# A nanobody against a cofactor biosynthesis domain

A phenylalanine sits on a β-strand of the target, a dinitrogenase iron-molybdenum cofactor biosynthesis domain-containing protein from Planctomycetota. Nearby lie a methionine, polar loops and a helix carrying both charges.

Target sequence: MKIAVTSTGKTSDSQVDQRFGRAAYFIIVDTETMDFSAIENENVAAAGGAGISSAKAVIDACAEVVLTGNCGPNAERTLSVAGVKLYTGVAGTVSEAIELFRNGNLAEAGGPNVQSRFGTGN

Starting nanobody: QVQLQESGGGLVQAGGSLRLSCAASAAGSTFFMMGWYRQAPGKERAAAAAAAGRYSFAAADSVKGRFTISRDNAKNTVYLQMNSLKPEDTAVYYCAAYLRSGLFERYWGQGTQVTVSS

Structure prediction before any mutation:
């Protein structure tokens, strides 16, 4: 399966980016082949709609799972409709996040996103 | 400057076991992930098992429960324990590694032949 991790940089010891829609990079890993790639996010400076556009970018990269810090309701909905599983509250490095996911030590995001009441707009 | 040295391949009877080793070194860096790939005659190279930090897994259902990857973090060495070997496990086995601070470039060893006779 392919996993997308939001990242502040291009390397495996880069931090998970806490912003899904405006993450600096998406790190794509294929867990069957263990192939990795880094995609620079064109939406980091977008005036609006970054969450939906970033969700589309991840979907177009054929990711089935997203690991990220925070994800706005529009991005979450876009990912859910596409059947992409979302894990939020992920911290640490990209390599640590992948390790946690593969060990089953992350909880999938579920239920209403209460953080949307803070007006993030994502 | 990245060096991967494989050992432990050879000829084994079906039902037997082998333990592959891969010692890795890189000046000024450590490895984020190390793993084993195999290439059977006429096939593409495919992942057999991988370890990232303490994480490990068998890559394919056909080797699940038979192959176990382990890592000695102090030596930057990974091991592939192959049990209940079958003739279809015959392949060249390659060690691979990613540098922790690299641009996700995968480095390869030279490969070691594993031949399983019936």
């Amino acid at each position: 399966m392919k996993i997308a991790v939001t990242s502040t940089g291009k390397t495996s010891d880069s931090q998970v980016d806490q912003r899904f829609g405006r993450a600096a990079y998406f790190i794509i890993v294929d867990t069957e082949t263990m192939d990795f790639s880094a995609i620079e996010n064109e939406n980091v400076a977008a005036a609006g709609g970054a969450g939906i556009s970033s969700a589309k970018a991840v979907i177009d990269a054929c990711a089935e799972v997203v690991l990220t810090g925070n994800c706005g309701p529009n991005a979450e909905r876009t990912l859910s409709v596409a059947g992409v599983k979302l894990y939020t509250g992920v911290a640490g490095t990209v390599s640590e996040a992948i390790e946690l996911f593969r060990n089953g030590n992350l909880a999938e995001a579920g239920g209403p996103n209460v953080q949307s009441r803070f007006g993030t707009g994502n | 400057q990245v060096q991967l040295q494989e050992s432990g391949g050879g000829l084994v009877q079906a039902g037997g076991s082998l333990r592959l080793s891969c010692a890795a070194s890189a000046a000024g860096s450590t490895f984020f992930m190390m793993g084993w790939y195999r290439q059977a005659p006429g096939k593409e190279r495919a992942a057999a098992a991988a370890a990232a930090g303490r994480y490990s897994f068998a890559a394919a259902d056909s080797v699940k429960g038979r192959f176990t990857i382990s890592r000695d973090n102090a030596k930057n060495t990974v091991y592939l324990q192959m049990n209940s070997l079958k003739p279809e496990d015959t392949a060249v086995y390659y060690c691979a590694a990613y540098l922790r601070s690299g641009l996700f470039e995968r480095y390869w060893g030279q490969g070691t032949q594993v031949t399983v006779s019936s």

All structures and binding effects described here came from computer modelling, and none was measured. Residues are numbered sequentially along each chain, without an antibody numbering scheme. Every substitution was in the nanobody, and each mutant was built on and compared with the baseline, the best design up to that point. The first baseline was the starting nanobody, which had no reliable placement on the target.

## CDR1 and CDR2

With F32N+R54Q, predicted binding was reduced. These substitutions replaced an aromatic ring in CDR1 and a positive charge in CDR2 with neutral amides. Neither design could be placed with confidence, so no contacts could explain the difference.

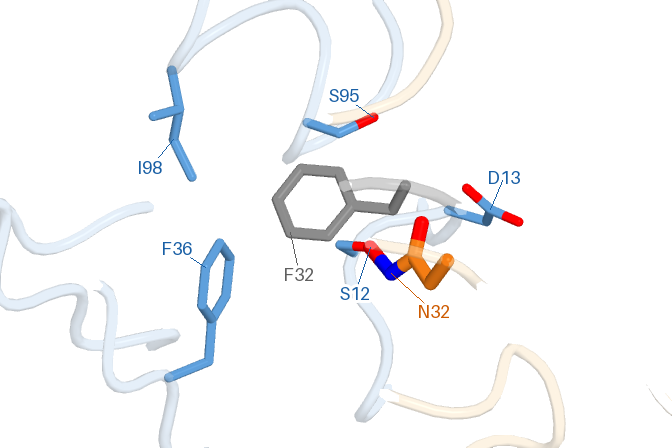
F32N near target S12, D13, F36, S95 and I98, with the old side chain gray, the new one orange and target residues blue. Only one of the repeated predictions is pictured each time, with dashes for its possible hydrogen bonds; the description keeps to bonds found in a majority of the models.

A52I+Y55V+R106K was expected to enhance affinity greatly, and it became the baseline. A defined complex appeared. In CDR2, I52 lay against target M34 and F36, while V55 rested on E99 and R102 of the target helix. In CDR3, K106 formed a salt bridge with target D35. Branched hydrocarbon side chains suit both a nonpolar patch and the aliphatic stems of charged residues, but no single substitution could take the credit.

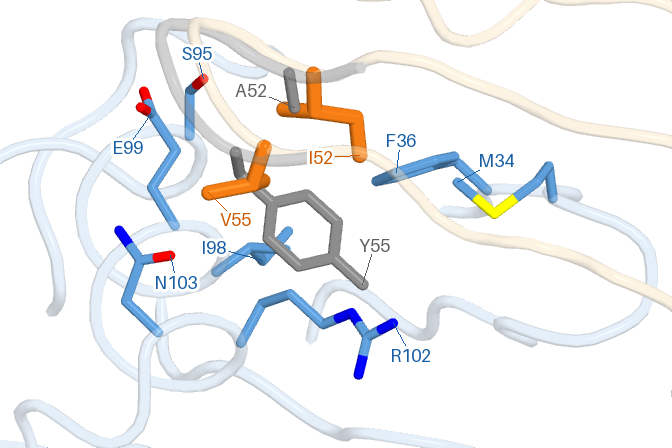
Y55V and A52I with target M34, F36, S95, I98, E99, R102 and N103.

## CDR3 and the S12–D13 loop

Predicted affinity was lower for M33A+R100S. In CDR1, M33 had touched target M34, whereas the smaller alanine met target F36. In CDR3, serine kept the backbone hydrogen bond from position 100 to target S12, but arginine's salt bridge with target D13 gave way to a bond between backbones. Nanobody S56 also lost its backbone hydrogen bond to target R102, so the cost may have arisen partly away from the substituted sites.

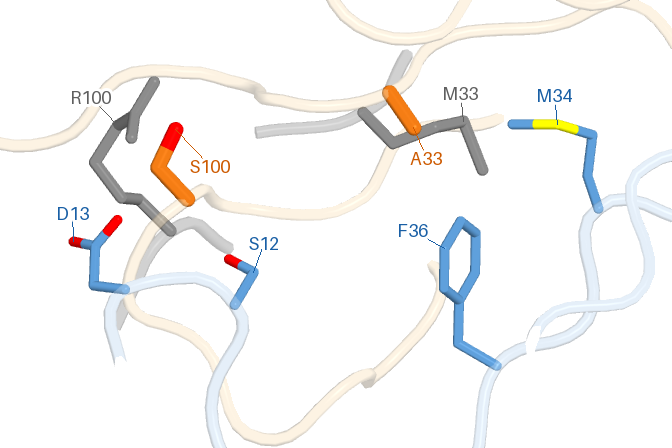
R100S and M33A with target S12, D13, M34 and F36.

V55Y+S101L+F104E was predicted to be severely damaging. No reliable complex remained. In the baseline, V55 had met the helix and S101 had only grazed the target loop, but F104 had spread across target K10, T11, S12, I27, F36, S37 and A38. Putting a carboxylate in place of that ring was a plausible cause, although the tyrosine or leucine could also have contributed.

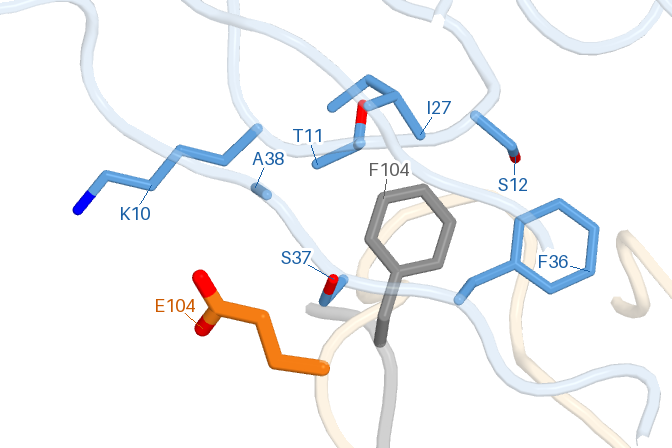
F104E laid onto the earlier design's pose, with target K10, T11, S12, I27, F36, S37 and A38.

## The M34–F36 strand and the helix at R102

For F57K+Y98E+K106H, predicted binding was sharply reduced. The mutant could not be placed confidently. CDR2's F57 had sat among target T31, M34, I98 and R102, where lysine would bring charge near nonpolar groups and an arginine. CDR3's Y98 had leaned on target F36 and hydrogen-bonded to the backbone of M34 and F36. Histidine at 106, shorter and mostly neutral, was probably a poor stand-in for lysine opposite target D35.

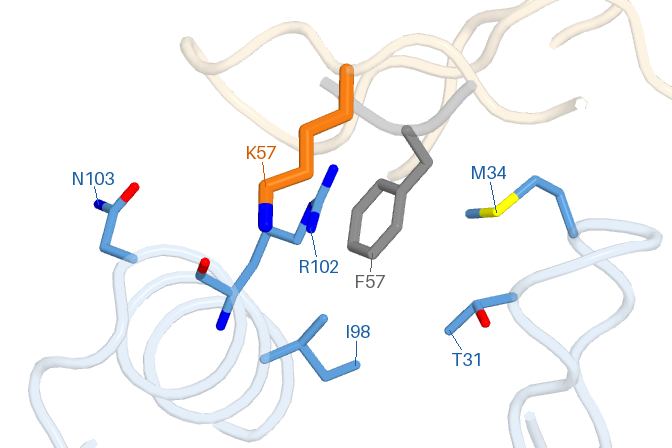
F57K laid onto the earlier design's pose, with target T31, M34, I98, R102 and N103.

F32S+A50L+S56V was expected to reduce affinity greatly. Here too the complex became uncertain. F32 had covered target S12 and F36, A50 had touched target M34, and S56 had made the backbone bond to target R102. Serine may have left a gap and leucine may have crowded the methionine, but their effects could not be separated from valine's.

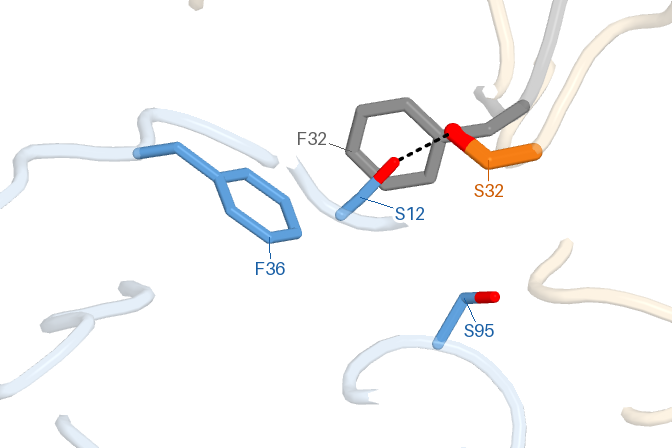
F32S with target S12, F36 and S95.

V55E+A59H+R100Y was predicted to be tolerated, with no clear gain, and the baseline stayed. E55 left target E99 and R102 and only brushed N103, while H59 lost alanine's contact with target E32. Y100 gave up the D13 salt bridge but kept the backbone bond to target S12 and reached S95. Nanobody F32 and I52 gained helix contacts, perhaps offsetting these and other losses. The D13 salt bridge thus seemed dispensable.

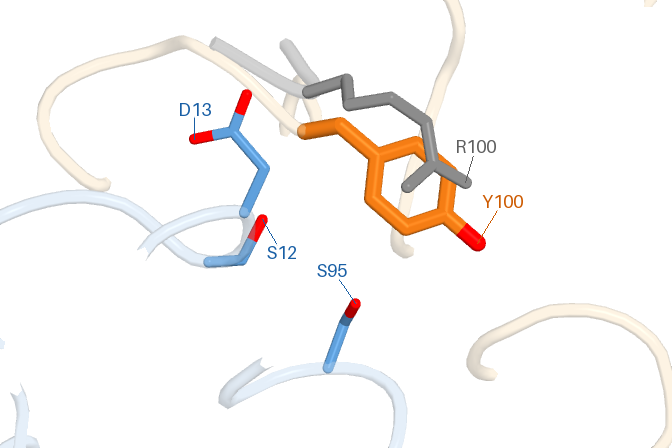
R100Y with target S12, D13 and S95.

Predicted affinity was much lower with S56G+Y98R+K106S. No dependable arrangement was found. Arginine replaced the ring that had met target F36, and serine could not reproduce lysine's salt bridge with target D35, so CDR3 probably lost its hold on the strand. Glycine may also have loosened CDR2 where S56 had bonded to target R102.

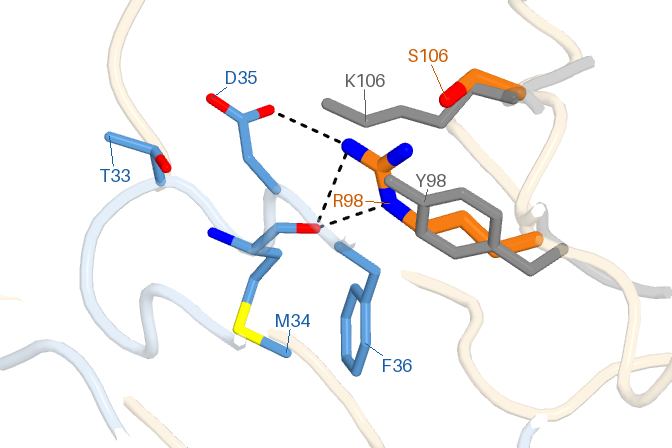
Y98R and K106S with target T33, M34, D35 and F36.

V55I+S56G+G102S was predicted to be highly damaging. Despite the modest changes in size, the placement became unreliable. V55 and S56 had both engaged the helix, and CDR3's G102 had lightly touched target T11. Adding or removing glycine alters the shapes a loop can take, so backbone geometry may have mattered more than these contacts.

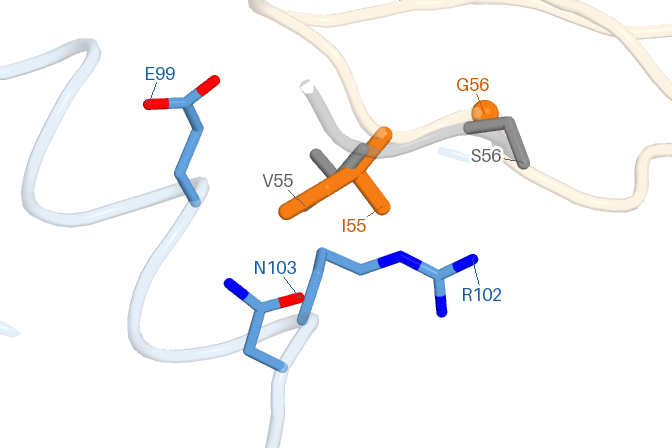
V55I and S56G with target E99, R102 and N103.

With M33A+S56P+R100S, predicted binding was improved, making this the new baseline. A33 had no lasting target contact, and S100 again bonded through its backbone to target S12 and D13. Since M33A+R100S alone had lowered predicted affinity, S56P made the difference in this background. Yet P56 only skimmed target R102, without serine's hydrogen bond, so proline may have helped by stiffening CDR2. Framework residues Y37 and A47 now reached target M34, I52 left it, and Y98 lost its bond to the target F36 backbone.

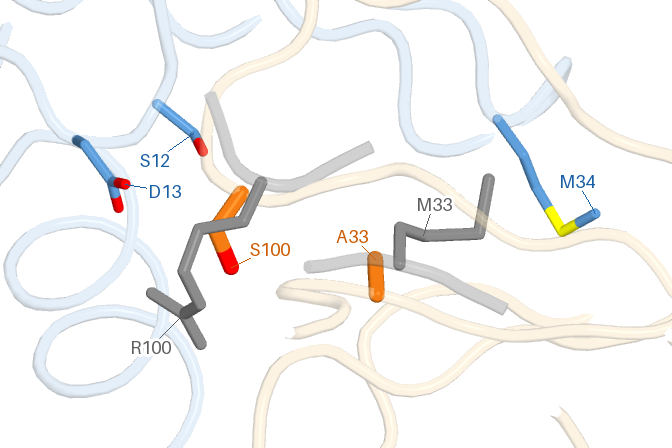
R100S and M33A with target S12, D13 and M34.

## Side chains around F36, M34 and E99

F32Y+A58L+S100Y was expected to reduce affinity markedly. The model no longer settled on a complex. Every substitution added bulk: F32 had fitted against target S12, F36 and S95, A58 against target T31 and M34, and S100 along the target loop. Y100 had been tolerated in an earlier mutant, which pointed toward crowding at 32 or 58, though the background had since changed.

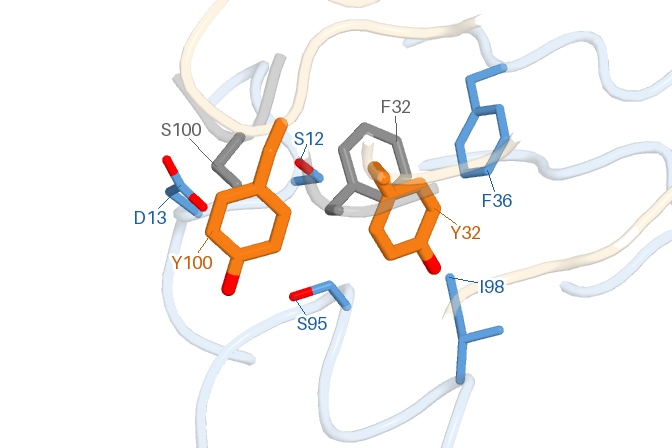
F32Y and S100Y with target S12, D13, F36, S95 and I98.

Predicted affinity was far lower for I52L+V55Y+Y98G. This mutant also lacked a trustworthy placement. I52 had lain along target S95, I98 and E99, with V55 beside it on E99, R102 and N103. Both helix contacts were reshaped at once, while glycine removed the side chain that had met target F36. Any of these changes could have disturbed the fit.

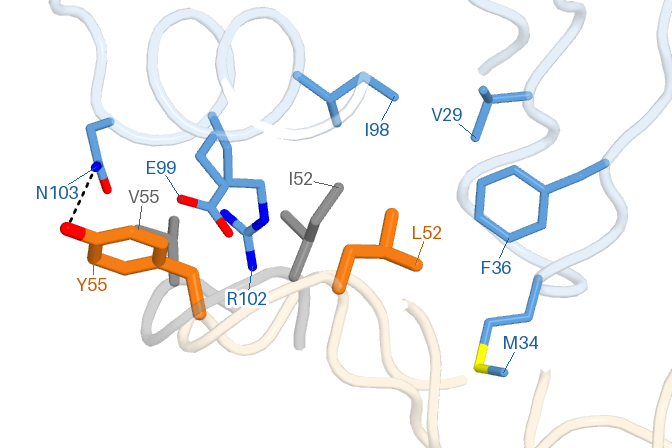
I52L and V55Y with target V29, M34, F36, I98, E99, R102 and N103.

A50V+R54H+L103I was predicted to be very damaging. The complex nevertheless persisted. V50 touched target M34 as alanine had, H54 made a backbone hydrogen bond to target E99, which arginine had only grazed, and I103 lost leucine's faint contact with target K10 and T11. Nanobody F32 and I52 left target S95 and A47 left M34, but new contacts appeared elsewhere. These shifts did not explain so large a drop.

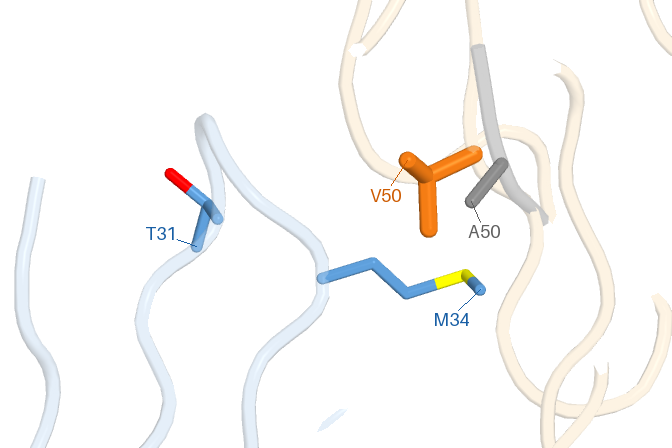
A50V with target T31 and M34.

Under F31I+Y98V, predicted binding was reduced. Neither residue at CDR1 position 31 touched the target consistently. V98 still met target F36 but, lacking a hydroxyl, lost tyrosine's bond to the M34 backbone. Nanobody Y37 also left target M34, and I52 left target I98 and E99, suggesting a wider loosening.

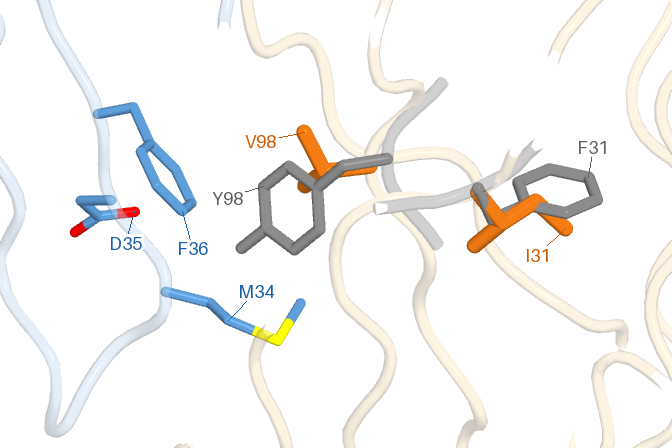
Y98V and F31I with target M34, D35 and F36.

V55Y+A58P was expected to reduce affinity. Y55 kept only target N103 of valine's helix contacts, and P58 met target R102 where alanine had met T31 and M34. Nanobody I52 also lost target S95 and E99, and F57 lost target F36. The large ring at 55 may have held CDR2 away from the helix.

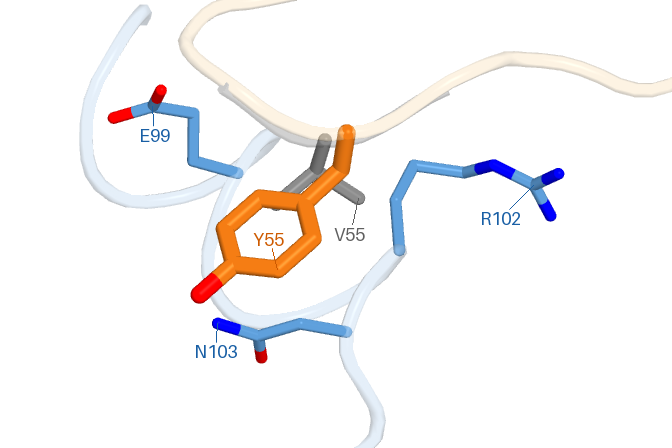
V55Y with target E99, R102 and N103.

A58P+Y98V was predicted to be advantageous, and it became the baseline. P58 gave up target T31 and M34 and only brushed R102, while V98 kept target F36 without tyrosine's hydrogen bond. Around them, nanobody A33 reached target F36, P56 gained a backbone bond to target R102, and I52 moved from target S95 and I98 toward T31. A second proline may have favored this shape of CDR2. Both substitutions had appeared in mutants with lower predicted affinity, so either their earlier partners were responsible or they helped only together.

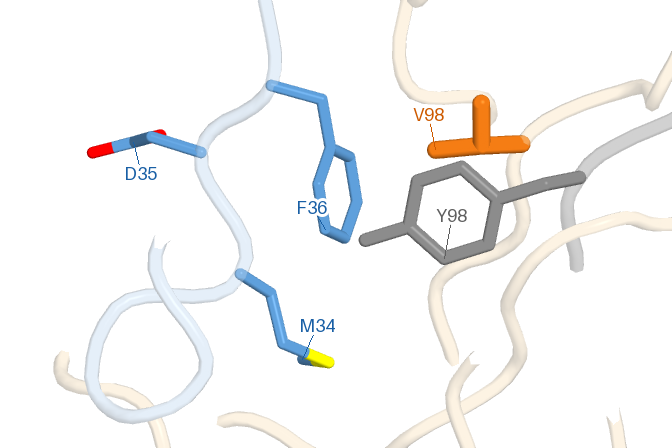
Y98V with target M34, D35 and F36.

## The whole interface

That last mutant was the best overall, with a confidently modelled interface and far higher predicted affinity than the start. It carried M33A+A52I+Y55V+S56P+A58P+Y98V+R100S+R106K.

Final nanobody: QVQLQESGGGLVQAGGSLRLSCAASAAGSTFFAMGWYRQAPGKERAAAAAAIGRVPFPAADSVKGRFTISRDNAKNTVYLQMNSLKPEDTAVYYCAAVLSSGLFEKYWGQGTQVTVSS

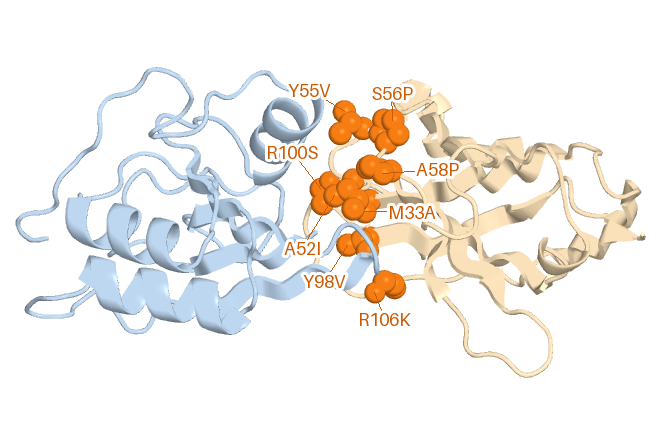
The whole final complex, with the target pale blue, the nanobody pale orange and side chains that differ from the start as orange spheres.

The predictions favored nonpolar cover for target F36, supplied by nanobody F32, A33, I52, V98 and F104. Along the same stretch of target, A50 and Y37 met M34, Y37 bonded to the T33 backbone, and lysine at 106 paired with D35. At target S12 and D13, backbone hydrogen bonds from a small S100 sufficed.

Against the helix, the models favored compact valine at 55, phenylalanine at 57 by target I98 and R102, and R54 paired with target E99. Proline was favored at 56 and, alongside V98, at 58.

Most cautions rested on combined substitutions, so they were suggestive only. The predictions disfavored replacing F32, F57, F104 or K106, enlarging A50, and introducing tyrosine at 55, glycine at 56, or a charge or glycine at 98. What they favored was close-fitting hydrophobic side chains around target F36 and M34, matching charges at D35 and E99, and a proline-containing CDR2 beside the helix.